# Minibinder design against a deazaflavin-dependent oxidoreductase

The target was a nitroreductase family deazaflavin-dependent oxidoreductase from Blastococcus sp. TF02A-26.

Target sequence: MAQYQQIDASLFGPDHVRRYRETDGEVGYLWNGVPILLLTTTGRKSGEPRTTPLIFTPHGSDFLVVASQGGAPTHPNWYLNLLERPDAEIQVKADRFPVRARTAGDDERTRLWDVVRGPWPNYDVYQERTDRVIPVVVLTPAGRTPRG

Starting binder: SDEFNEFLAEAIQTYEEQLEEIDKLPDSEERKKLAAIAFEETKAAIEAYAEENGEEYDEEDDFFPQ

The two are predicted to dock like this:
């Protein structure tokens, strides 16, 4: 059983997004020892952009994010938004670019879980808090073509 | 607002402290049940605060840390 490692939760939510954006990640990119990206999805009810700060793990040309929400019983809203519209945008430090999301399938999820739980062992604790199978999401760059 | 961010920080800290105690329980089904209750109660408190104080709140936003 993985032991939960305490986190400093003083930076999170809208304040995390604001400070990250204002500083191109100088504040907020490194959070509790791990890198953070900002994911912007399209709200499935509103159609408006919704931005969430997420731990990410680079994987080849892709970015792995985990729909854990600390082991909550329901999927985070950003994941539900991606299920409706998988086109999204991420910001990594000063770089902003489009991505396309997909949920890792069963065997792939097993392998990618081993990848993401390395930098963040708390994912194992989150999975123990819930019957929900926590998704691993693969974000693939959709290209960095300038749009004007 | 700064006030909303302060409320969120306190609510999340309380929630995290509850989960810490819940994680220590020996029964897996009890842990999951209590963790779900703590989440829903915290979410409801955040929603109520935002509504009462005129803060912009949308059910599509994510306020909980990872």
């Amino acid at each position: 059983m993985a032991q939960y490692q305490q986190i400093d939760a003083s930076l999170f939510g809208p304040d995390h997004v604001r400070r990250y954006r204002e500083t191109d990640g100088e504040v907020g990119y490194l959070w509790n020892g791990v890198p953070i990206l900002l994911l912007t999805t399209t709200g499935r009810k509103s159609g408006e952009p919704r931005t969430t700060p997420l731990i990410f793990t680079p994987h080849g040309s892709d970015f792995l994010v985990v729909a854990s929400q600390g082991g909550a019983p329901t999927h985070p809203n950003w994941y539900l938004n991606l299920l409706e519209r998988p086109d999204a945008e991420i910001q990594v430090k000063a770089d902003r670019f489009p991505v396309r999301a997909r949920t890792a399938g069963d065997d792939e999820r097993t392998r990618l879980w081993d990848v993401v739980r390395g930098p963040w062992p708390n994912y194992d604790v989150y999975q123990e808090r819930t019957d929900r199978v926590i998704p691993v999401v693969v974000l693939t760059p959709a290209g960095r073509t300038p749009r004007g | 607002s700064d006030e909303f961010n302060e409320f969120l920080a306190e609510a999340i800290q309380t929630y995290e402290e509850q989960l810490e105690e819940i994680d220590k329980l020996p029964d897996s089904e009890e842990r999951k049940k209590l963790a779900a209750i703590a989440f829903e109660e915290t979410k409801a408190a955040i929603e109520a605060y935002a509504e009462e104080n005129g803060e912009e709140y949308d059910e599509e936003d994510d306020f909980f840390p990872q």

All structures and binding effects described here came from computational prediction, not from experiment.

## The acidic loop and helix 2

The first trial changed the binder by R31→H + D62→S, and the predicted effect on affinity was detrimental. In the binder's loop, D62 had hydrogen-bonded to target T52 and the backbone of N77 and W78. The shorter, neutral serine only grazed T52 and N77. Binder R31 had little contact to lose, so the missing aspartate bonds were the likelier cause.

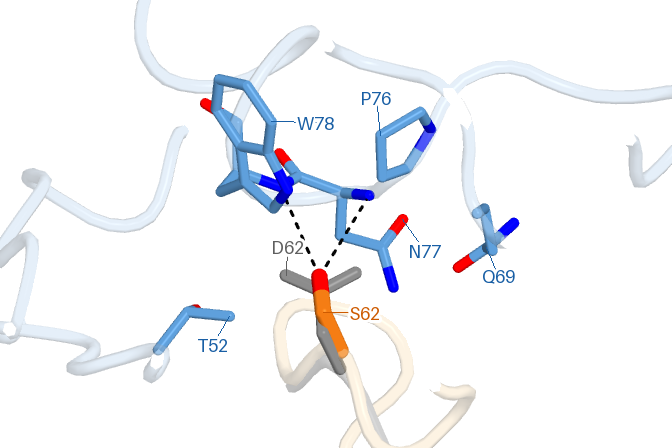
D62→S beside target T52, N77 and W78, with the old side chain gray, the new one orange and target residues blue. Dashes in these pictures mark polar contacts in a single prediction; the discussion ignores those that don't recur across predictions.

Predicted affinity after I12→V + E40→R + D58→W + E59→P stood level with that of the parent, the best design so far. The loop gave up salt bridges from D58 to target R50 and from E59 to target K45. However, tryptophan lay against S46 and R50, and proline kept the backbone bond to N77. On the helices, V12 still met target F12 and position 40 stayed peripheral.

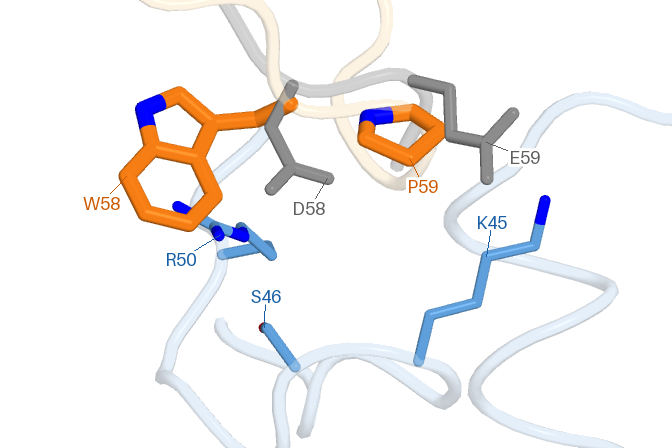
E59→P and D58→W near target K45, S46 and R50.

With A36→F + F39→S in helix 2, affinity was expected to be lower. Binder F39 had covered target Q69, A72 and P73, a surface that serine could scarcely reach. The new F36 touched only P73, as alanine had, so it apparently did not replace the lost packing.

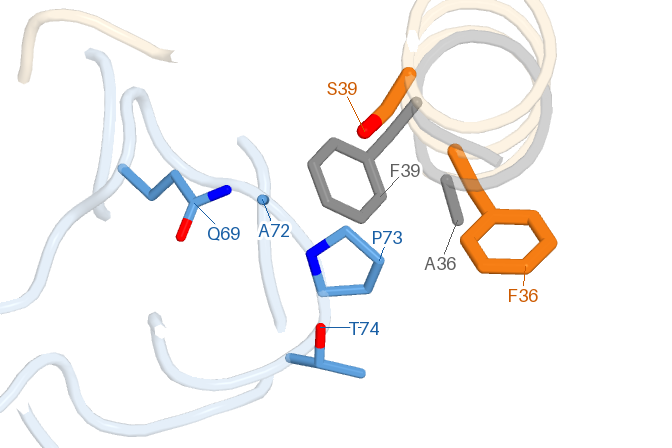
F39→S and A36→F beside target Q69, A72 and P73.

## The tail and the start of helix 1

The binder bearing E59→R + P65→F performed like the parent in the prediction. In the tail, F65 reached a hydrophobic group of target residues, I7, A9, F12 and W31, where proline had made little contact. Arginine lost the salt bridge to target K45, and binder Q66 lost its backbone bond to Y126. Gains and losses may have cancelled.

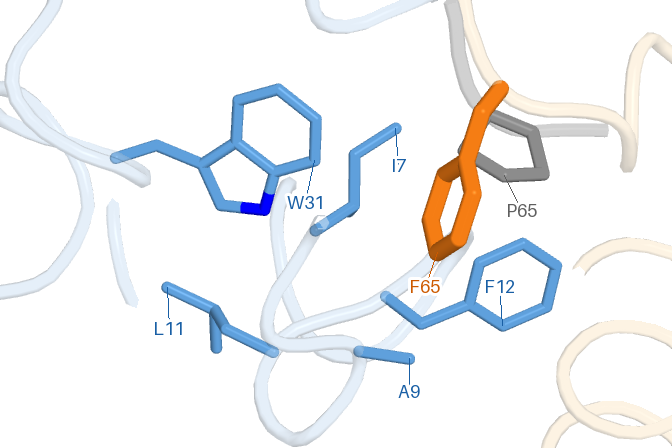
P65→F among target I7, A9, F12 and W31.

The computed effect of N5→D on affinity was beneficial, and this design became the parent. N5, early in helix 1, had only brushed target D15, and aspartate made no persistent contact. The contacts did not explain the gain.

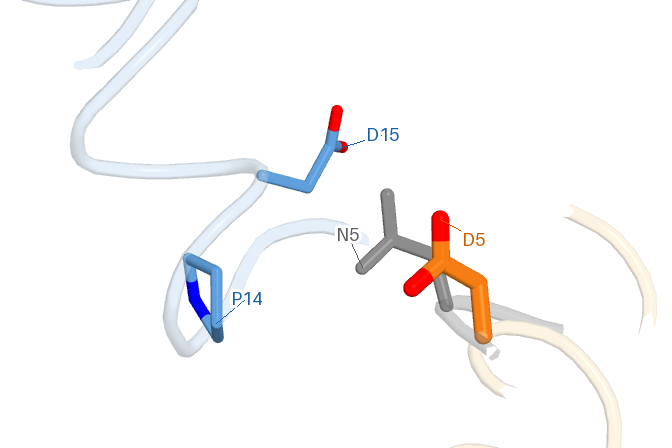
N5→D near target P14 and D15.

## The face around target R129, and the loop and tail

After L19→V + K32→L, modelled affinity stood level with the parent's. V19 in helix 1 still rested on target R129. In helix 2, leucine kept lysine's packing on R129 and T130 but lost the salt bridge to D131, while an unfavorable approach of binder E29 to D131 also disappeared. Packing may have mattered more here than charge.

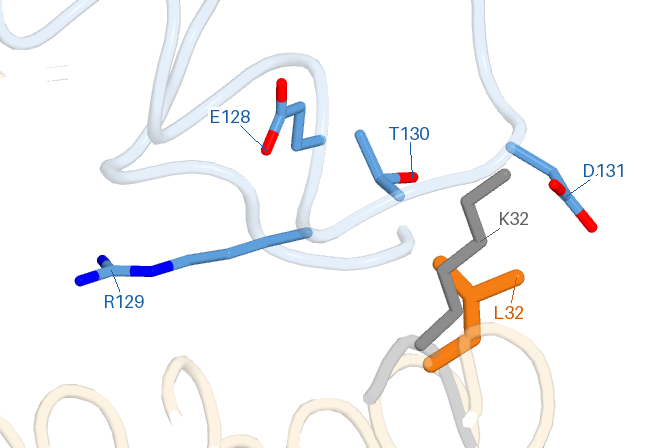
K32→L beside target R129, T130 and D131.

Once F63→Y was in the sequence, predicted affinity was about the same. Both rings lay against target P14, and the added hydroxyl found no hydrogen-bond partner on the target.

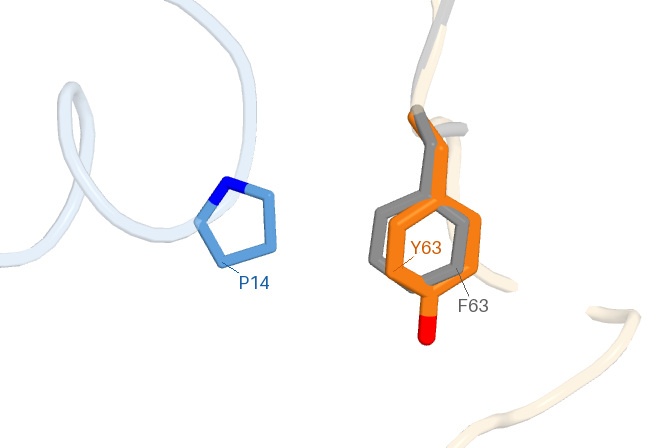
F63→Y next to target P14.

The binder carrying F39→H + Q66→L was predicted to perform like the parent. Histidine kept a ring against target Q69 and A72, though it lost P73. At the binder's C-terminus, leucine gave up glutamine's hydrogen bond to the backbone of target P53 but nestled against I7, W31, I55 and Y126. Hydrophobic contact plausibly made up for the polar bond.

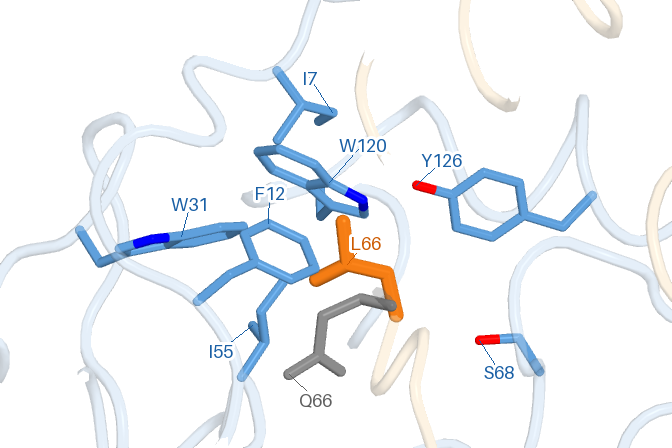
Q66→L among target I7, W31, I55 and Y126.

No effect on affinity was expected from E59→Q. The amide replaced the salt bridge to target K45 with a hydrogen bond and kept the backbone bond to N77, suggesting that this loop position did not need a charge.

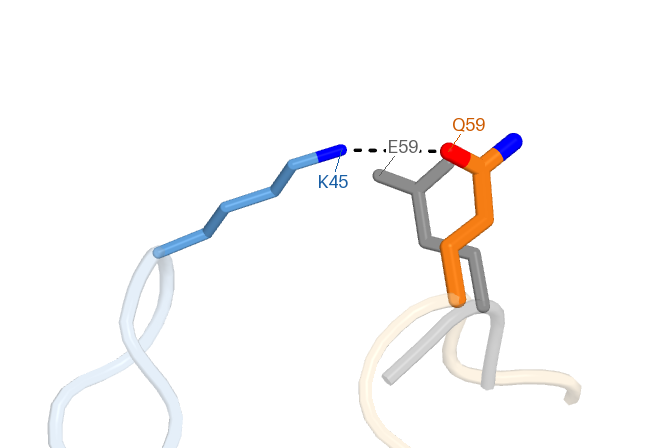
E59→Q facing target K45.

Predicted affinity after K32→W + A35→V stood above that of the parent, and both changes were carried forward. Tryptophan lost the salt bridge to target D131 but still covered R129, T130 and D131, and it hydrogen-bonded to the backbone of E128. Valine packed against R129, which alanine had hardly reached. Binder E29 also no longer sat close to D131. Fuller packing was a plausible reason, but neither change was tested alone.

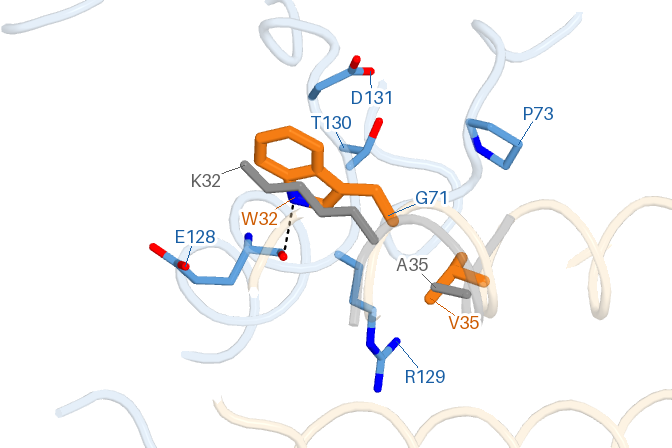
K32→W and A35→V beside target E128, R129, T130 and D131.

## The target's N-terminal segment and the binder's tail

With I12→V + E20→Q + W32→K + F64→Y, computed affinity was higher, and this design became the parent. In helix 1, V12 touched target A9 as well as F12, and Q20 kept glutamate's contacts with Y4 and Q6. In the tail, Y64 extended the packing from target Q69 to F12 and G70. The restored K32 traded the E128 bond for the D131 salt bridge, so tryptophan was evidently dispensable. The gain could not be assigned to any one change.

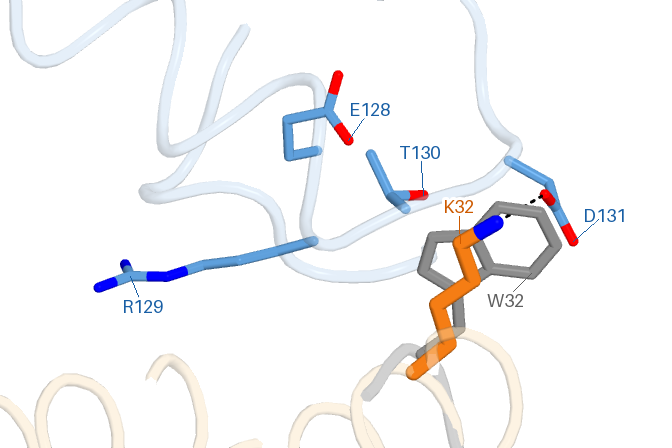
W32→K beside target E128, R129, T130 and D131.

The binder bearing D61→M + Q66→V underperformed the parent in the prediction. Methionine lost the loop's salt bridge from position 61 to target R50. Valine still packed on target W31 and I55 but could not make glutamine's side-chain bonds to the P53 and I55 backbone. Binder P65 also lost its hold on T52 and W78. Since leucine had been tolerated at 66, the cost may have come from valine's shorter reach or from losing D61.

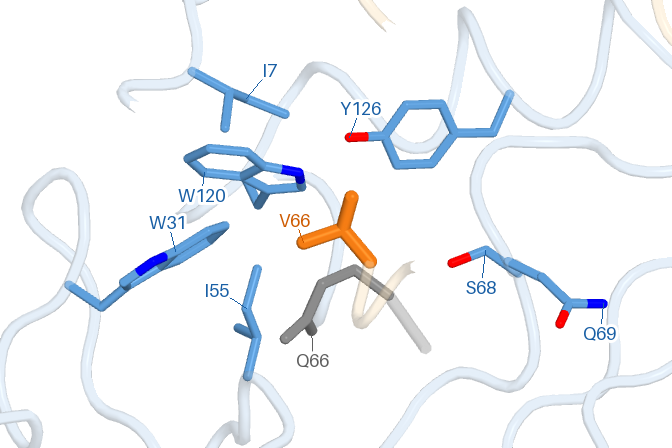
Q66→V among target W31, I55, S68 and Y126.

## Helix 1 and the tail

The predicted effect of E6→K on affinity was negligible. Neither side chain at this helix 1 position had lasting contact with the target, which probably explained why reversing the charge mattered so little.

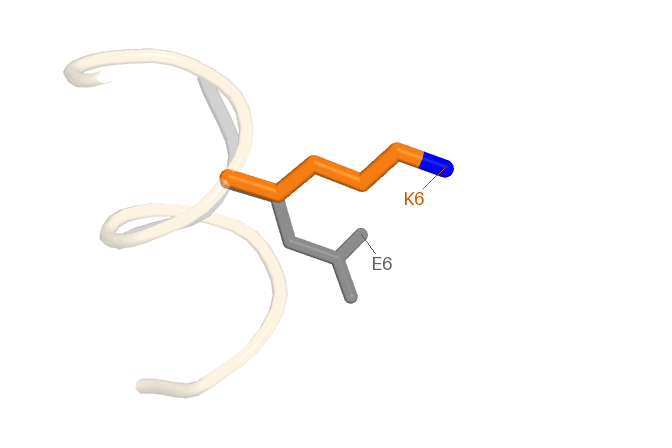
E6→K, with no target residue close enough to be drawn.

Modelled affinity after D5→E + K32→R + E59→N + Q66→R stood below the parent's. E5 remained near target D15, a like charge. R32 lost the salt bridge to target D131, and N59 the one to K45. R66 hydrogen-bonded to target H16 and the P53 backbone but lost the main-chain bonds to Q69 and G70. Both salt bridges had been given up before without penalty, so a long, charged side chain in the largely hydrophobic site at 66 was a possible, unproven cause.

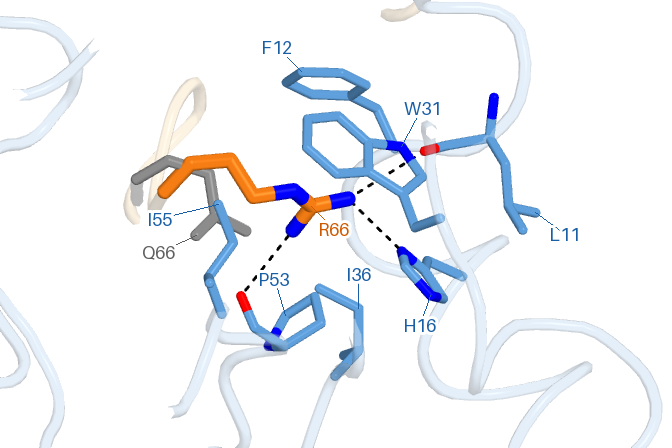
Q66→R among target F12, H16, W31, P53 and I55.

When F63→Y was made in the current parent, expected affinity was lower. Tyrosine packed on target P14, whereas phenylalanine here had only skimmed F12. Meanwhile binder E60 and D62 each lost a hydrogen bond to target N77, and Y64 lost contact with F12. The same change had been neutral earlier, so its cost seemed to depend on the surrounding sequence, perhaps the neighboring Y64.

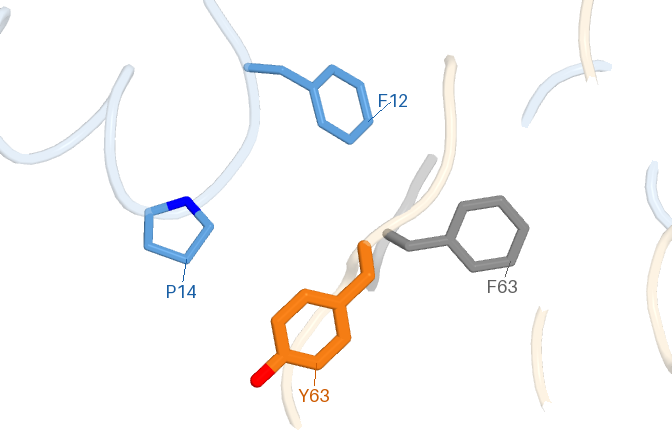
F63→Y near target F12 and P14.

The binder with E16→D + A48→K was computed to perform like the parent. In helix 1, the shorter aspartate still hydrogen-bonded to target Y4 and packed on Y4 and I7. Position 48, in helix 2, stayed clear of the target. Binder Q13 gained bonds to the backbone of target I7 and A9, while Y64 lost contact with Q69.

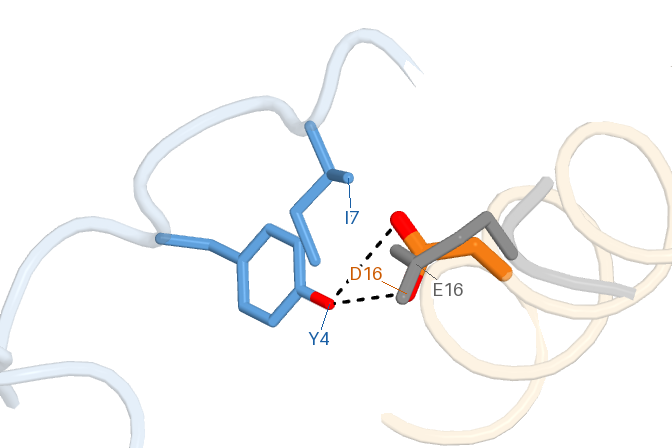
E16→D beside target Y4 and I7.

Once A9→V was in the binder's first helix, predicted affinity was essentially unchanged. Alanine had made only slight contact with target A9. Valine reached target S10, but binder V12 lost its packing on target A9, in what looked like an even exchange.

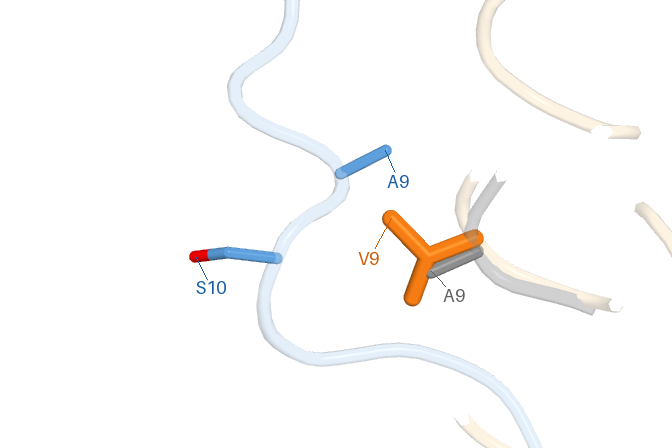
A9→V near target A9 and S10.

## The whole interface

The best design was the one produced by I12→V + E20→Q + W32→K + F64→Y. It differed from the start by N5→D + I12→V + E20→Q + A35→V + F64→Y. Its predicted binding was far better than the starting binder's, and its interface was modelled with confidence.

Final binder: SDEFDEFLAEAVQTYEEQLQEIDKLPDSEERKKLVAIAFEETKAAIEAYAEENGEEYDEEDDFYPQ

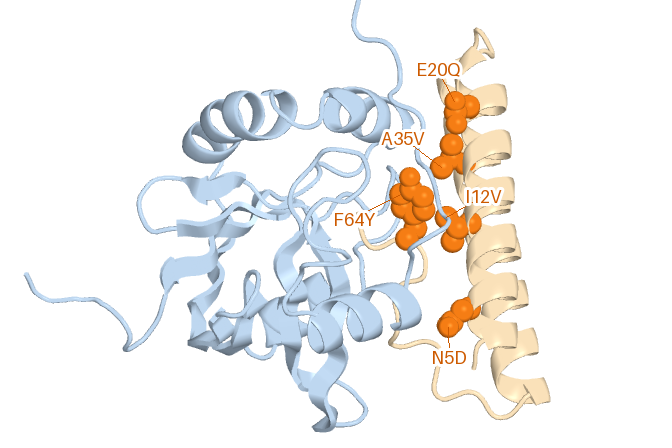
The final complex, with the target pale blue, the binder pale orange and side chains that differ from the start shown as orange spheres.

The predictions favored an acidic binder loop against target K45, R50 and the N77–W78 backbone. E60, D61 and D62 carried this contact, and designs that replaced D61 or D62, each alongside another change, fared worse. Positions 58 and 59 were more forgiving.

On the helices, the predictions favored nonpolar packing on target R129 from binder L19 and V35, beside the salt bridge from D23. Position 32 accepted lysine, leucine or tryptophan against R129 and T130. Position 39 appeared to need a ring over target Q69 and A72, as histidine was tolerated and the serine design fell back. Along the target's N-terminal segment, the preferred design placed a small hydrophobic residue at 12 against F12, and hydrogen-bonding residues at 16 and 20 against Y4 and Q6. Aspartate was favored at 5, for no clear structural reason.

In the tail, the preferred design had tyrosine at 64, against target F12, Q69 and G70, and glutamine at 66, against W31 and the P53–I55 strand, where leucine was also tolerated. The predictions argued against tyrosine at 63 alongside Y64 and, less certainly, against valine or arginine at 66.